The target, a gamma-glutamylcyclotransferase family protein from Desulfobulbus: MNQFLFVYGTLKQGFPNHSLMKGAYCIGAGHTARKFAMYKHVVPYVIKGQAVTHIHGEVYSIHPSMLETLDLFEGNPVWNCRELVDVVLDADASQVSAWMYFSDTAVGDLVESGVYTRD

The starting binder, a nanobody (VHH): QVQLVESGGGLVQPGGSLRLSCAASGIILSDYAVGWYRQAPGKQRELVARSISPDLSRYADSVKGRFTISRDNDKSTVYLQMNSLKPEDTAVYYCNIIPVSDDADPGDMSWGQGTQVTVSS

Structure prediction before any mutation:
Amino acid sequence: MNQFLFVYGTLKQGFPNHSLMKGAYCIGAGHTARKFAMYKHVVPYVIKGQAVTHIHGEVYSIHPSMLETLDLFEGNPVWNCRELVDVVLDADASQVSAWMYFSDTAVGDLVESGVYTRD
Amino acid sequence: QVQLVESGGGLVQPGGSLRLSCAASGIILSDYAVGWYRQAPGKQRELVARSISPDLSRYADSVKGRFTISRDNDKSTVYLQMNSLKPEDTAVYYCNIIPVSDDADPGDMSWGQGTQVTVSS
Repeated sequence: MNQFLFVYGTLKQGFPNHSLMKGAYCIGAGHTARKFAMYKHVVPYVIKGQAVTHIHGEVYSIHPSMLETLDLFEGNPVWNCRELVDVVLDADASQVSAWMYFSDTAVGDLVESGVYTRD
Repeated sequence: QVQLVESGGGLVQPGGSLRLSCAASGIILSDYAVGWYRQAPGKQRELVARSISPDLSRYADSVKGRFTISRDNDKSTVYLQMNSLKPEDTAVYYCNIIPVSDDADPGDMSWGQGTQVTVSS
């Protein structure tokens, strides 16, 4: 049975690691229902314990077997840990429960918008 | 295509040290995060250490204080210094790289052959 994954960093379309999403089906753009804090040092880090803004990204339908590769890529649990969160789809405001990767530690500069961009 | 060649493994007594090397020919290593993973028999592969930049590294709790990841960008080589080795560190060790720059080739989580580390008295 497929699960949902919310991506907000380098796995997004047009970003360096998007090729790892090969075989996943993009549901669409969305944002987290709860507020978190996004920081950037080289790549983005999202912290659960700070309620700054909604995090923006993309929701994918994934086969559960993809989670093994994604966990190695994200460095679960050493670098990031994943949890299920509610995500609001931008197109129709429907909600899905999706996996999302979080860091324990704020690193770099706060991204006040909650949107990770290429520059 | 990126080739990753791990070396430096071997048999060592508990408390000993080893230094692993990973030759990452064909790339500009500074465009990548680098990491070391390990897989013991019957276990899942796990991240041991990752360095995103020269000033940011993280380690699995089981190796913190004992292992150090480093790199030499001029030689396109990644290192893992392993001190105070324990029998629980016995595994095949793999390096991997992850693009963090728009200039890097797209990532695919390819693996080399790895290098065996055996810690036994």

The site includes a helical stretch of the target around L72 and F73, flanked by loops carrying P16 and N17, H41 to V43, and W79. The nanobody's framework lies against L72, G75 and V78. Its CDR2 loop faces H41, V42 and W79, while CDR3 reaches P16, N17, V42, F73 and R118.

All structures and outcomes here come from computation, and none has been measured. Residues are numbered sequentially along each chain, without an antibody numbering scheme. Every replacement is made in the binder, on the best design so far, called the baseline.

## Design 1: S53I

With S53I in place, predicted binding is weaker than for the baseline. In CDR2, serine hydrogen-bonds to target H41, whereas isoleucine can only rest against it. The binder's R58 also loses its bond to the backbone of target W79. A polar partner seems to suit H41 better here.

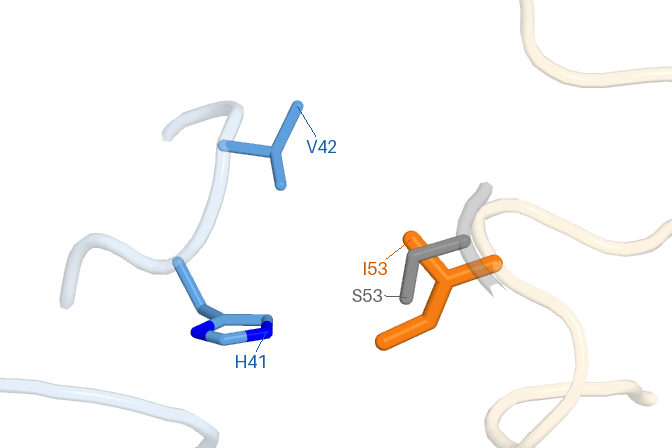
S53I near target H41 and V42, with the old side chain gray, the new one orange and target residues blue. Each close-up shows one of several predicted models, with close polar atoms joined by dashes; some don't hold up in repeat predictions, and the text doesn't count them.

## Design 2: R50M

Change: R50M. Predicted effect on the binder's hold: much looser. This CDR2 arginine hydrogen-bonds to the backbone of target L72 and F73 and lies against W79. Methionine is long but has no side-chain hydrogen-bond donor, and it only grazes W79. The binder's R58 loses its bonds to target W79 and S103 too, suggesting that R50 steadies its surroundings.

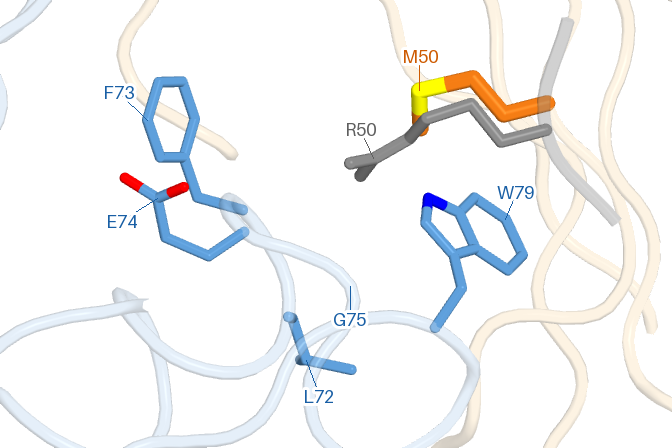
R50M near target L72, F73 and W79.

## Design 3: S57V

S57V, applied to this binder, yields predicted binding equivalent to the baseline's. Both serine and valine only brush target W79, so this CDR2 position has little direct contact to lose. The binder's L56 gains contact with target Y45, without evident benefit. The baseline stays.

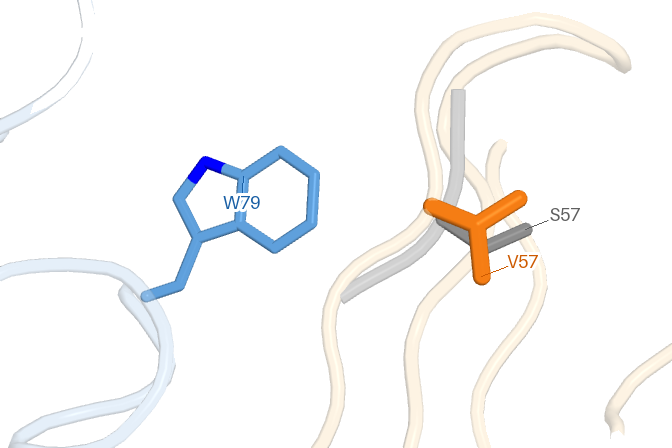
S57V near target W79.

## Design 4: I98V

There is reason to expect that I98V makes binding much weaker. Valine, one carbon smaller, still meets target F73 from CDR3. In the framework, however, Y37 loses its bond to the backbone of target L72, and L47 shifts from target G75 and V78 to W79. Isoleucine's extra bulk may help seat the whole binder.

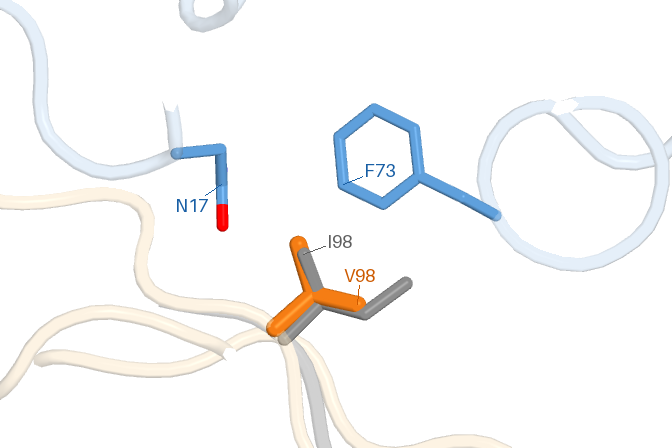
I98V near target N17 and F73.

## Design 5: I52P, R58E, D102Q

With I52P, R58E and D102Q in place, modelled binding is much weaker than for the baseline. Proline gives up isoleucine's close fit against target V42 and W79. Glutamate bonds to target Y45 in place of arginine's bonds to W79 and S103. Neutral glutamine still meets target R118 but cannot keep the salt bridge. The framework also shifts toward target W79, and no single replacement can be blamed.

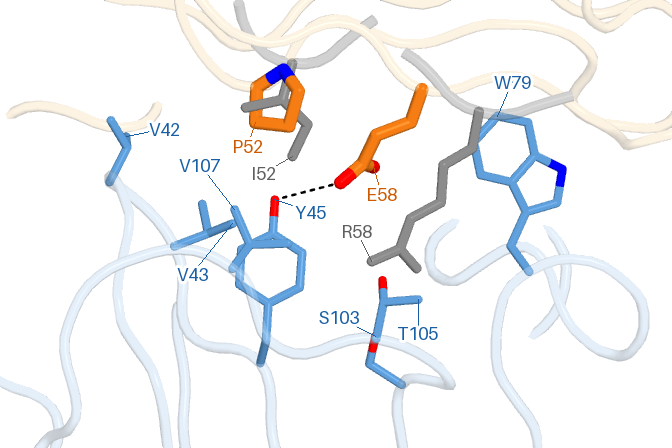
R58E and I52P near target V42, Y45, W79 and S103.

## Design 6: D108E

Change: D108E. Predicted effect on the binder's hold: neither tighter nor looser. Either acid at this CDR3 position only skims target L20, which offers no charge to pair with. The binder's L56 again reaches target Y45, and the baseline is unchanged.

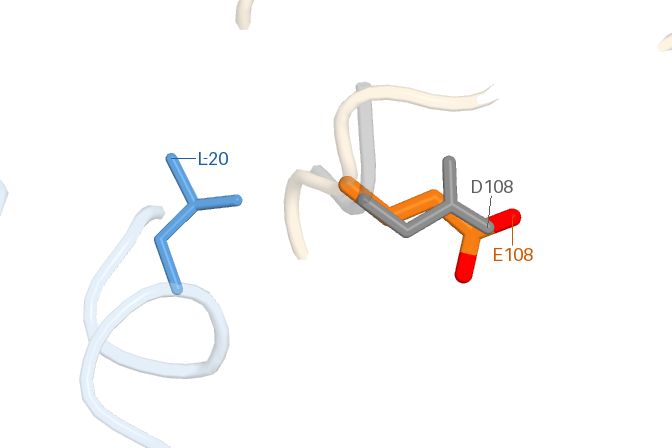
D108E near target L20.

## Design 7: S57T, D102S, D108E

S57T, D102S and D108E together yield a binder predicted to be about equal to the baseline. Threonine makes no lasting target contact, and glutamate stays peripheral. Serine gives up the salt bridge to target R118, while the binder's M109 loses target L20 and T69. The salt bridge may be dispensable, or another replacement may offset its loss. The baseline is kept.

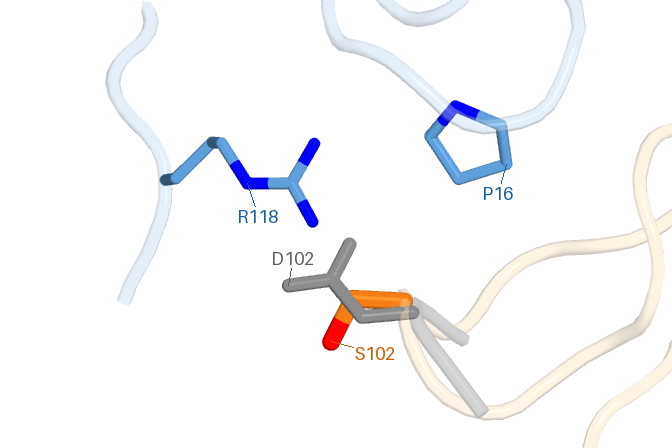
D102S near target P16 and R118.

## Design 8: R50H, I52P, P106N

There is reason to expect that R50H, I52P and P106N together make binding much weaker. The binder cannot be placed reliably, so its new contacts are unknown. The original R50 and I52 both meet target W79, whereas P106 only brushes target P16 and S19. The CDR2 replacements are therefore plausible causes, though neither is isolated.

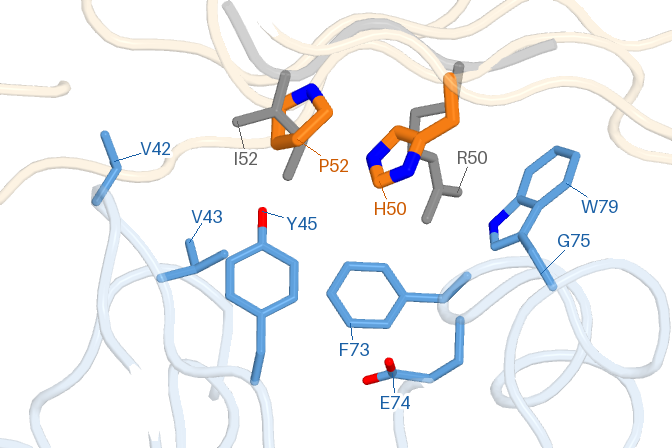
R50H and I52P near target V42, F73 and W79.

## Design 9: R50V

With R50V in place, predicted binding is much weaker than for the baseline. Valine keeps contact with target W79 but cannot bond to the backbone of L72 and F73. The binder's L56 and R58 also lose interactions with W79. Nonpolar contact alone apparently cannot do arginine's job.

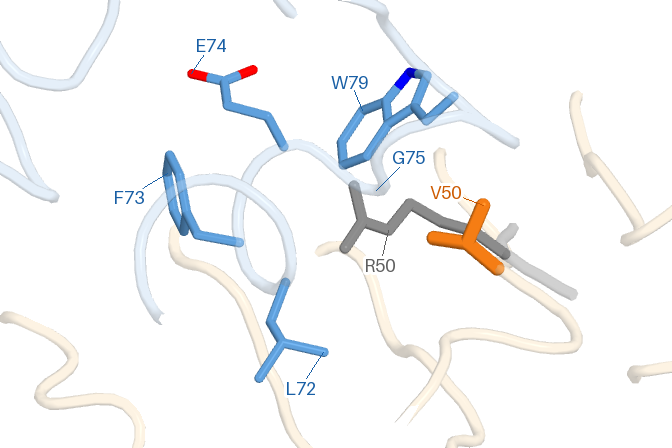
R50V near target L72, F73 and W79.

## Design 10: P99Q, S101L, D102Q

Change: P99Q, S101L and D102Q, all in CDR3. Predicted effect on the binder's hold: much looser. Proline fits against target P16 and N17, with a backbone bond to N17, while glutamine hardly engages either. Leucine gains target V42, but the binder's I52 loses it, and the salt bridge to target R118 disappears. Removing proline may relax the loop's shape, although the three effects cannot be separated.

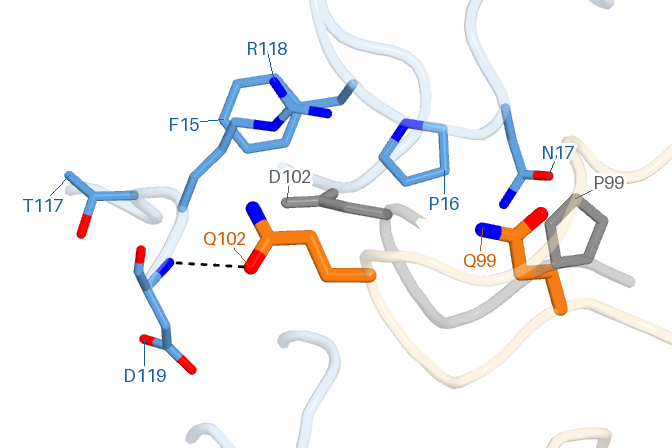
P99Q and D102Q near target P16, N17 and R118.

## Design 11: R50N, L56Q, Y59L

R50N, L56Q and Y59L, applied together, yield a much looser binder in the prediction. Asparagine bonds to target N76 instead of the L72 and F73 backbone. Glutamine bonds to target H41 and Y45 but gives up leucine's contacts with W79 and V107. Position 59 remains marginal. The new polar contacts do not appear to compensate, and losing R50 could by itself explain the result.

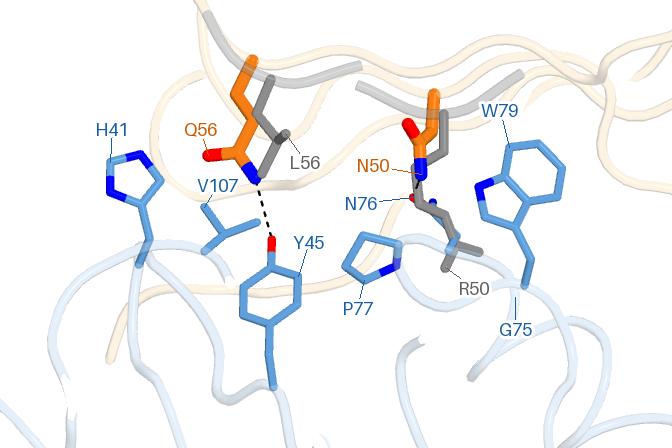
R50N and L56Q near target H41, Y45, N76 and W79.

## Design 12: P99I

There is reason to expect that P99I makes binding much weaker. Isoleucine keeps the contact with target P16 and the backbone bond to N17, but loses the close fit against N17. Farther away, the binder's S53 loses its bond to target H41, and M109 loses target T69. These scattered losses suggest that proline's rigid ring helps shape CDR3.

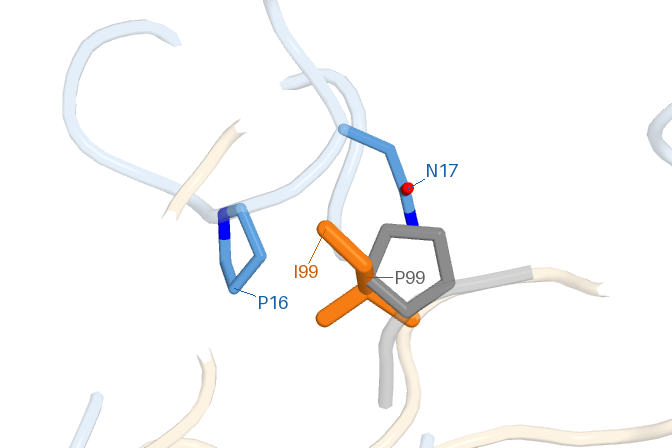
P99I near target P16 and N17.

## Design 13: S57T

With S57T in place, predicted binding is stronger than for the baseline. Threonine, like serine, only brushes target W79. The binder's L56 gains target Y45, but that also happens in designs with no benefit, so the contacts do not explain this result. S57T is carried forward into the new baseline.

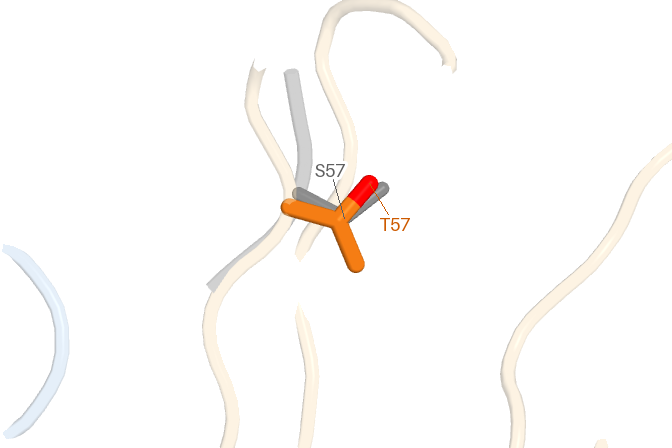
S57T, with no target residue close enough to be drawn.

## Design 14: R50A

Change: R50A. Predicted effect on the binder's hold: much looser. Alanine still touches target W79, but the bonds to the L72 and F73 backbone vanish. In the framework, Y37 loses its own bond to target L72, and L47 slides from target G75 and V78 to W79. Arginine probably helps hold this face in register.

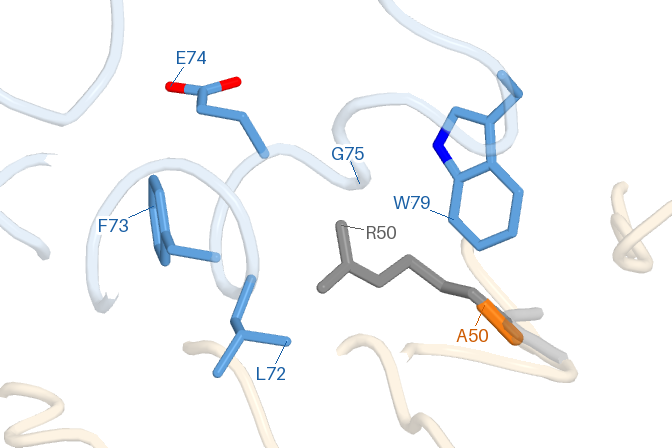
R50A near target L72, F73, G75 and W79.

## Design 15: S53D

S53D, applied to this binder, yields a tighter predicted binder. In the current baseline, serine only grazes target H41, while aspartate both lies against it and hydrogen-bonds to it. A carboxylate is a good acceptor for histidine, which may explain why it helps where nonpolar isoleucine does not. S53D joins S57T in the baseline.

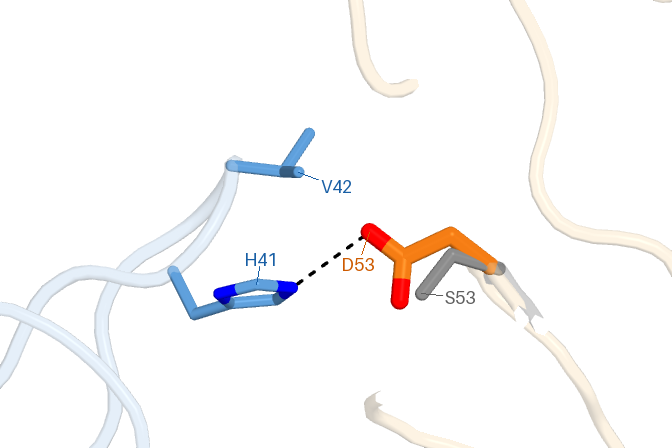
S53D near target H41 and V42.

## Design 16: R58K, V100Y, G107A

There is reason to expect that R58K, V100Y and G107A together make binding stronger. Lysine keeps arginine's interactions with target W79 and T105, and trades a bond to S103 for a salt bridge with D104. Tyrosine retains valine's contacts with target V42 and V43 and adds hydrogen bonds to H41 and Y45. Alanine meets target F73, and the backbone here now bonds to N17 instead of P16 and S19.

Meanwhile, the binder's D53 loses target H41, and I52 loses target V42. The gain cannot be assigned to one replacement, and all three enter the baseline.

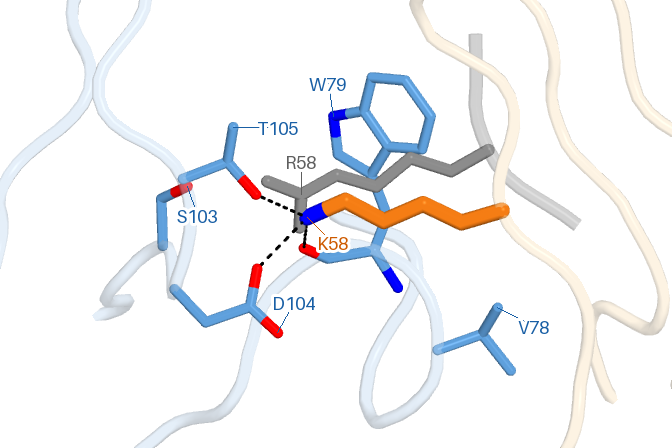
R58K near target W79, S103, D104 and T105.

## Design 17: K58F, P106V, A107W

With K58F, P106V and A107W in place, modelled binding is much weaker than for the baseline. Phenylalanine still lies against target W79 but forfeits lysine's hydrogen bonds and its salt bridge to D104. Valine and tryptophan only skim target S19, abandoning P16, N17 and F73. Tryptophan may be too large for alanine's space, but both CDR loops lose contacts, so the cause is uncertain.

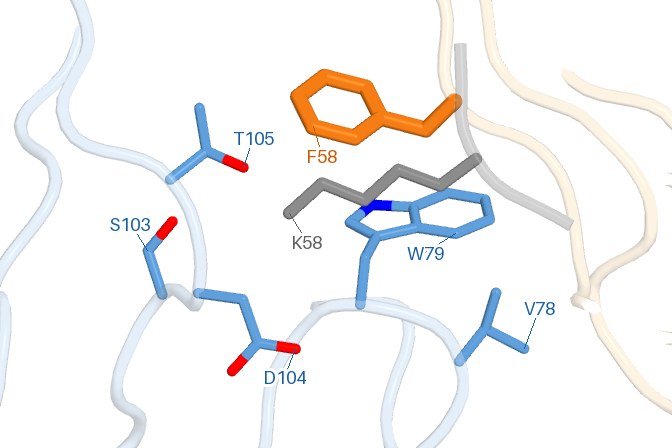
K58F near target W79, D104 and T105.

## Design 18: L56Y, K58R, Y100L

Change: L56Y, K58R and Y100L. Predicted effect on the binder's hold: looser. The new tyrosine keeps target W79 and trades V107 for H41 and Y45. Arginine lacks the salt bridge to target D104, and leucine retains only V42 from Y100's partners. The binder's D53 regains target H41, but A107 loses target N17 and F73. The result is consistent with K58 or Y100 contributing, without isolating either.

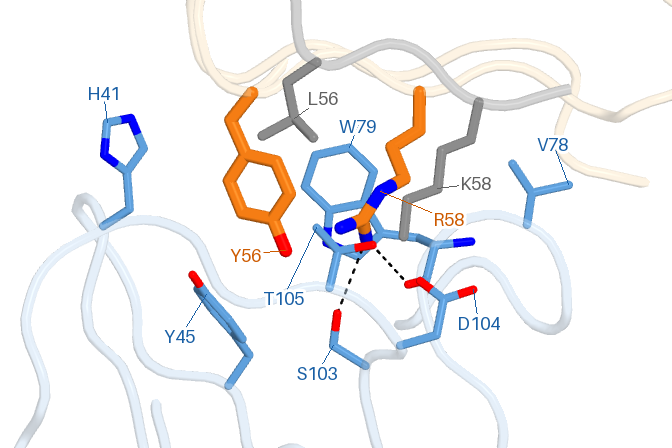
K58R and L56Y near target H41, Y45, W79 and D104.

## Design 19: R50Y

R50Y, applied to this binder, yields much looser predicted binding. Tyrosine lies against target W79 but, despite its hydroxyl, makes neither of arginine's bonds to the L72 and F73 backbone. The binder's Y100 also loses a bond to target H41. Arginine's flexible reach and multiple donors seem to matter more than bulk.

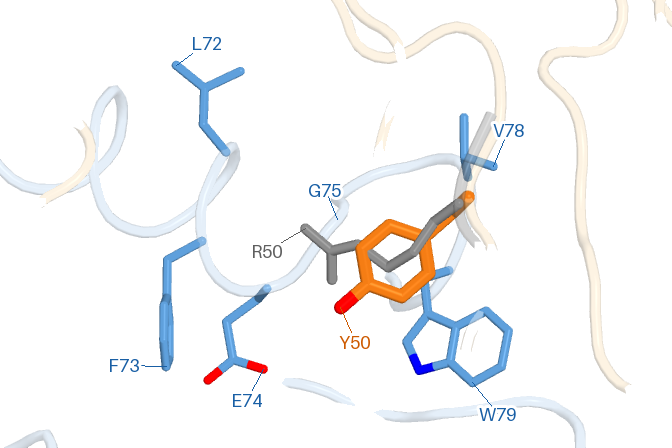
R50Y near target L72, F73 and W79.

## The final design and the site's preferences

The best design overall is design 16, which carries S53D, S57T, R58K, V100Y and G107A. It is predicted to bind much more strongly than the starting nanobody, with a confidently modelled interface.

Its sequence: QVQLVESGGGLVQPGGSLRLSCAASGIILSDYAVGWYRQAPGKQRELVARSIDPDLTKYADSVKGRFTISRDNDKSTVYLQMNSLKPEDTAVYYCNIIPYSDDADPADMSWGQGTQVTVSS

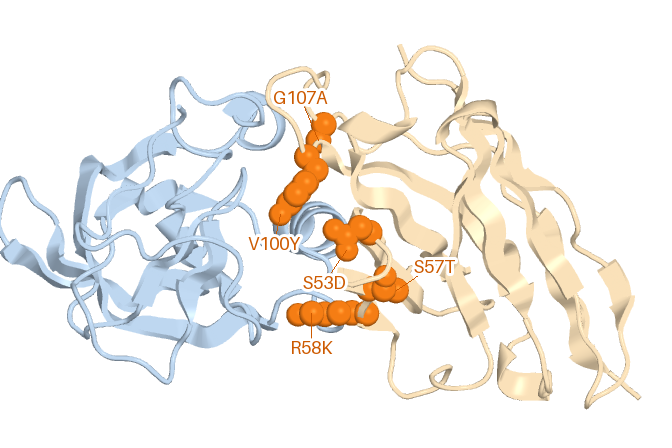
The final complex, with the target pale blue, the binder pale orange and side chains that differ from the start as orange spheres.

The predictions favor a binder anchored on target L72, F73 and W79. The clearest preference is for arginine at binder position 50, bonding to the target backbone while lying against W79. Around it, the binder's Y37, R45, I98, M109 and W111 cover L72 and F73, and its I52 and L56 cover W79. Position 98 favors isoleucine over the smaller valine, and position 99 favors proline.

At the edges, the predictions favor polar side chains matched to their partners. Binder K58 reaches target D104, and binder Y100 combines an aromatic ring with bonds to target H41 and Y45. These come with a small alanine at 107 and are supported only as a group. Threonine at 57 and aspartate at 53 each help as single replacements, although threonine's benefit is unexplained and aspartate's bond to H41 is absent from the final model.

The predictions argue against replacing R50 or P99, shortening I98, or putting isoleucine at 53. Proline at 52, glutamate or phenylalanine at 58 and tryptophan at 107 also warrant caution, though they appear only in combinations.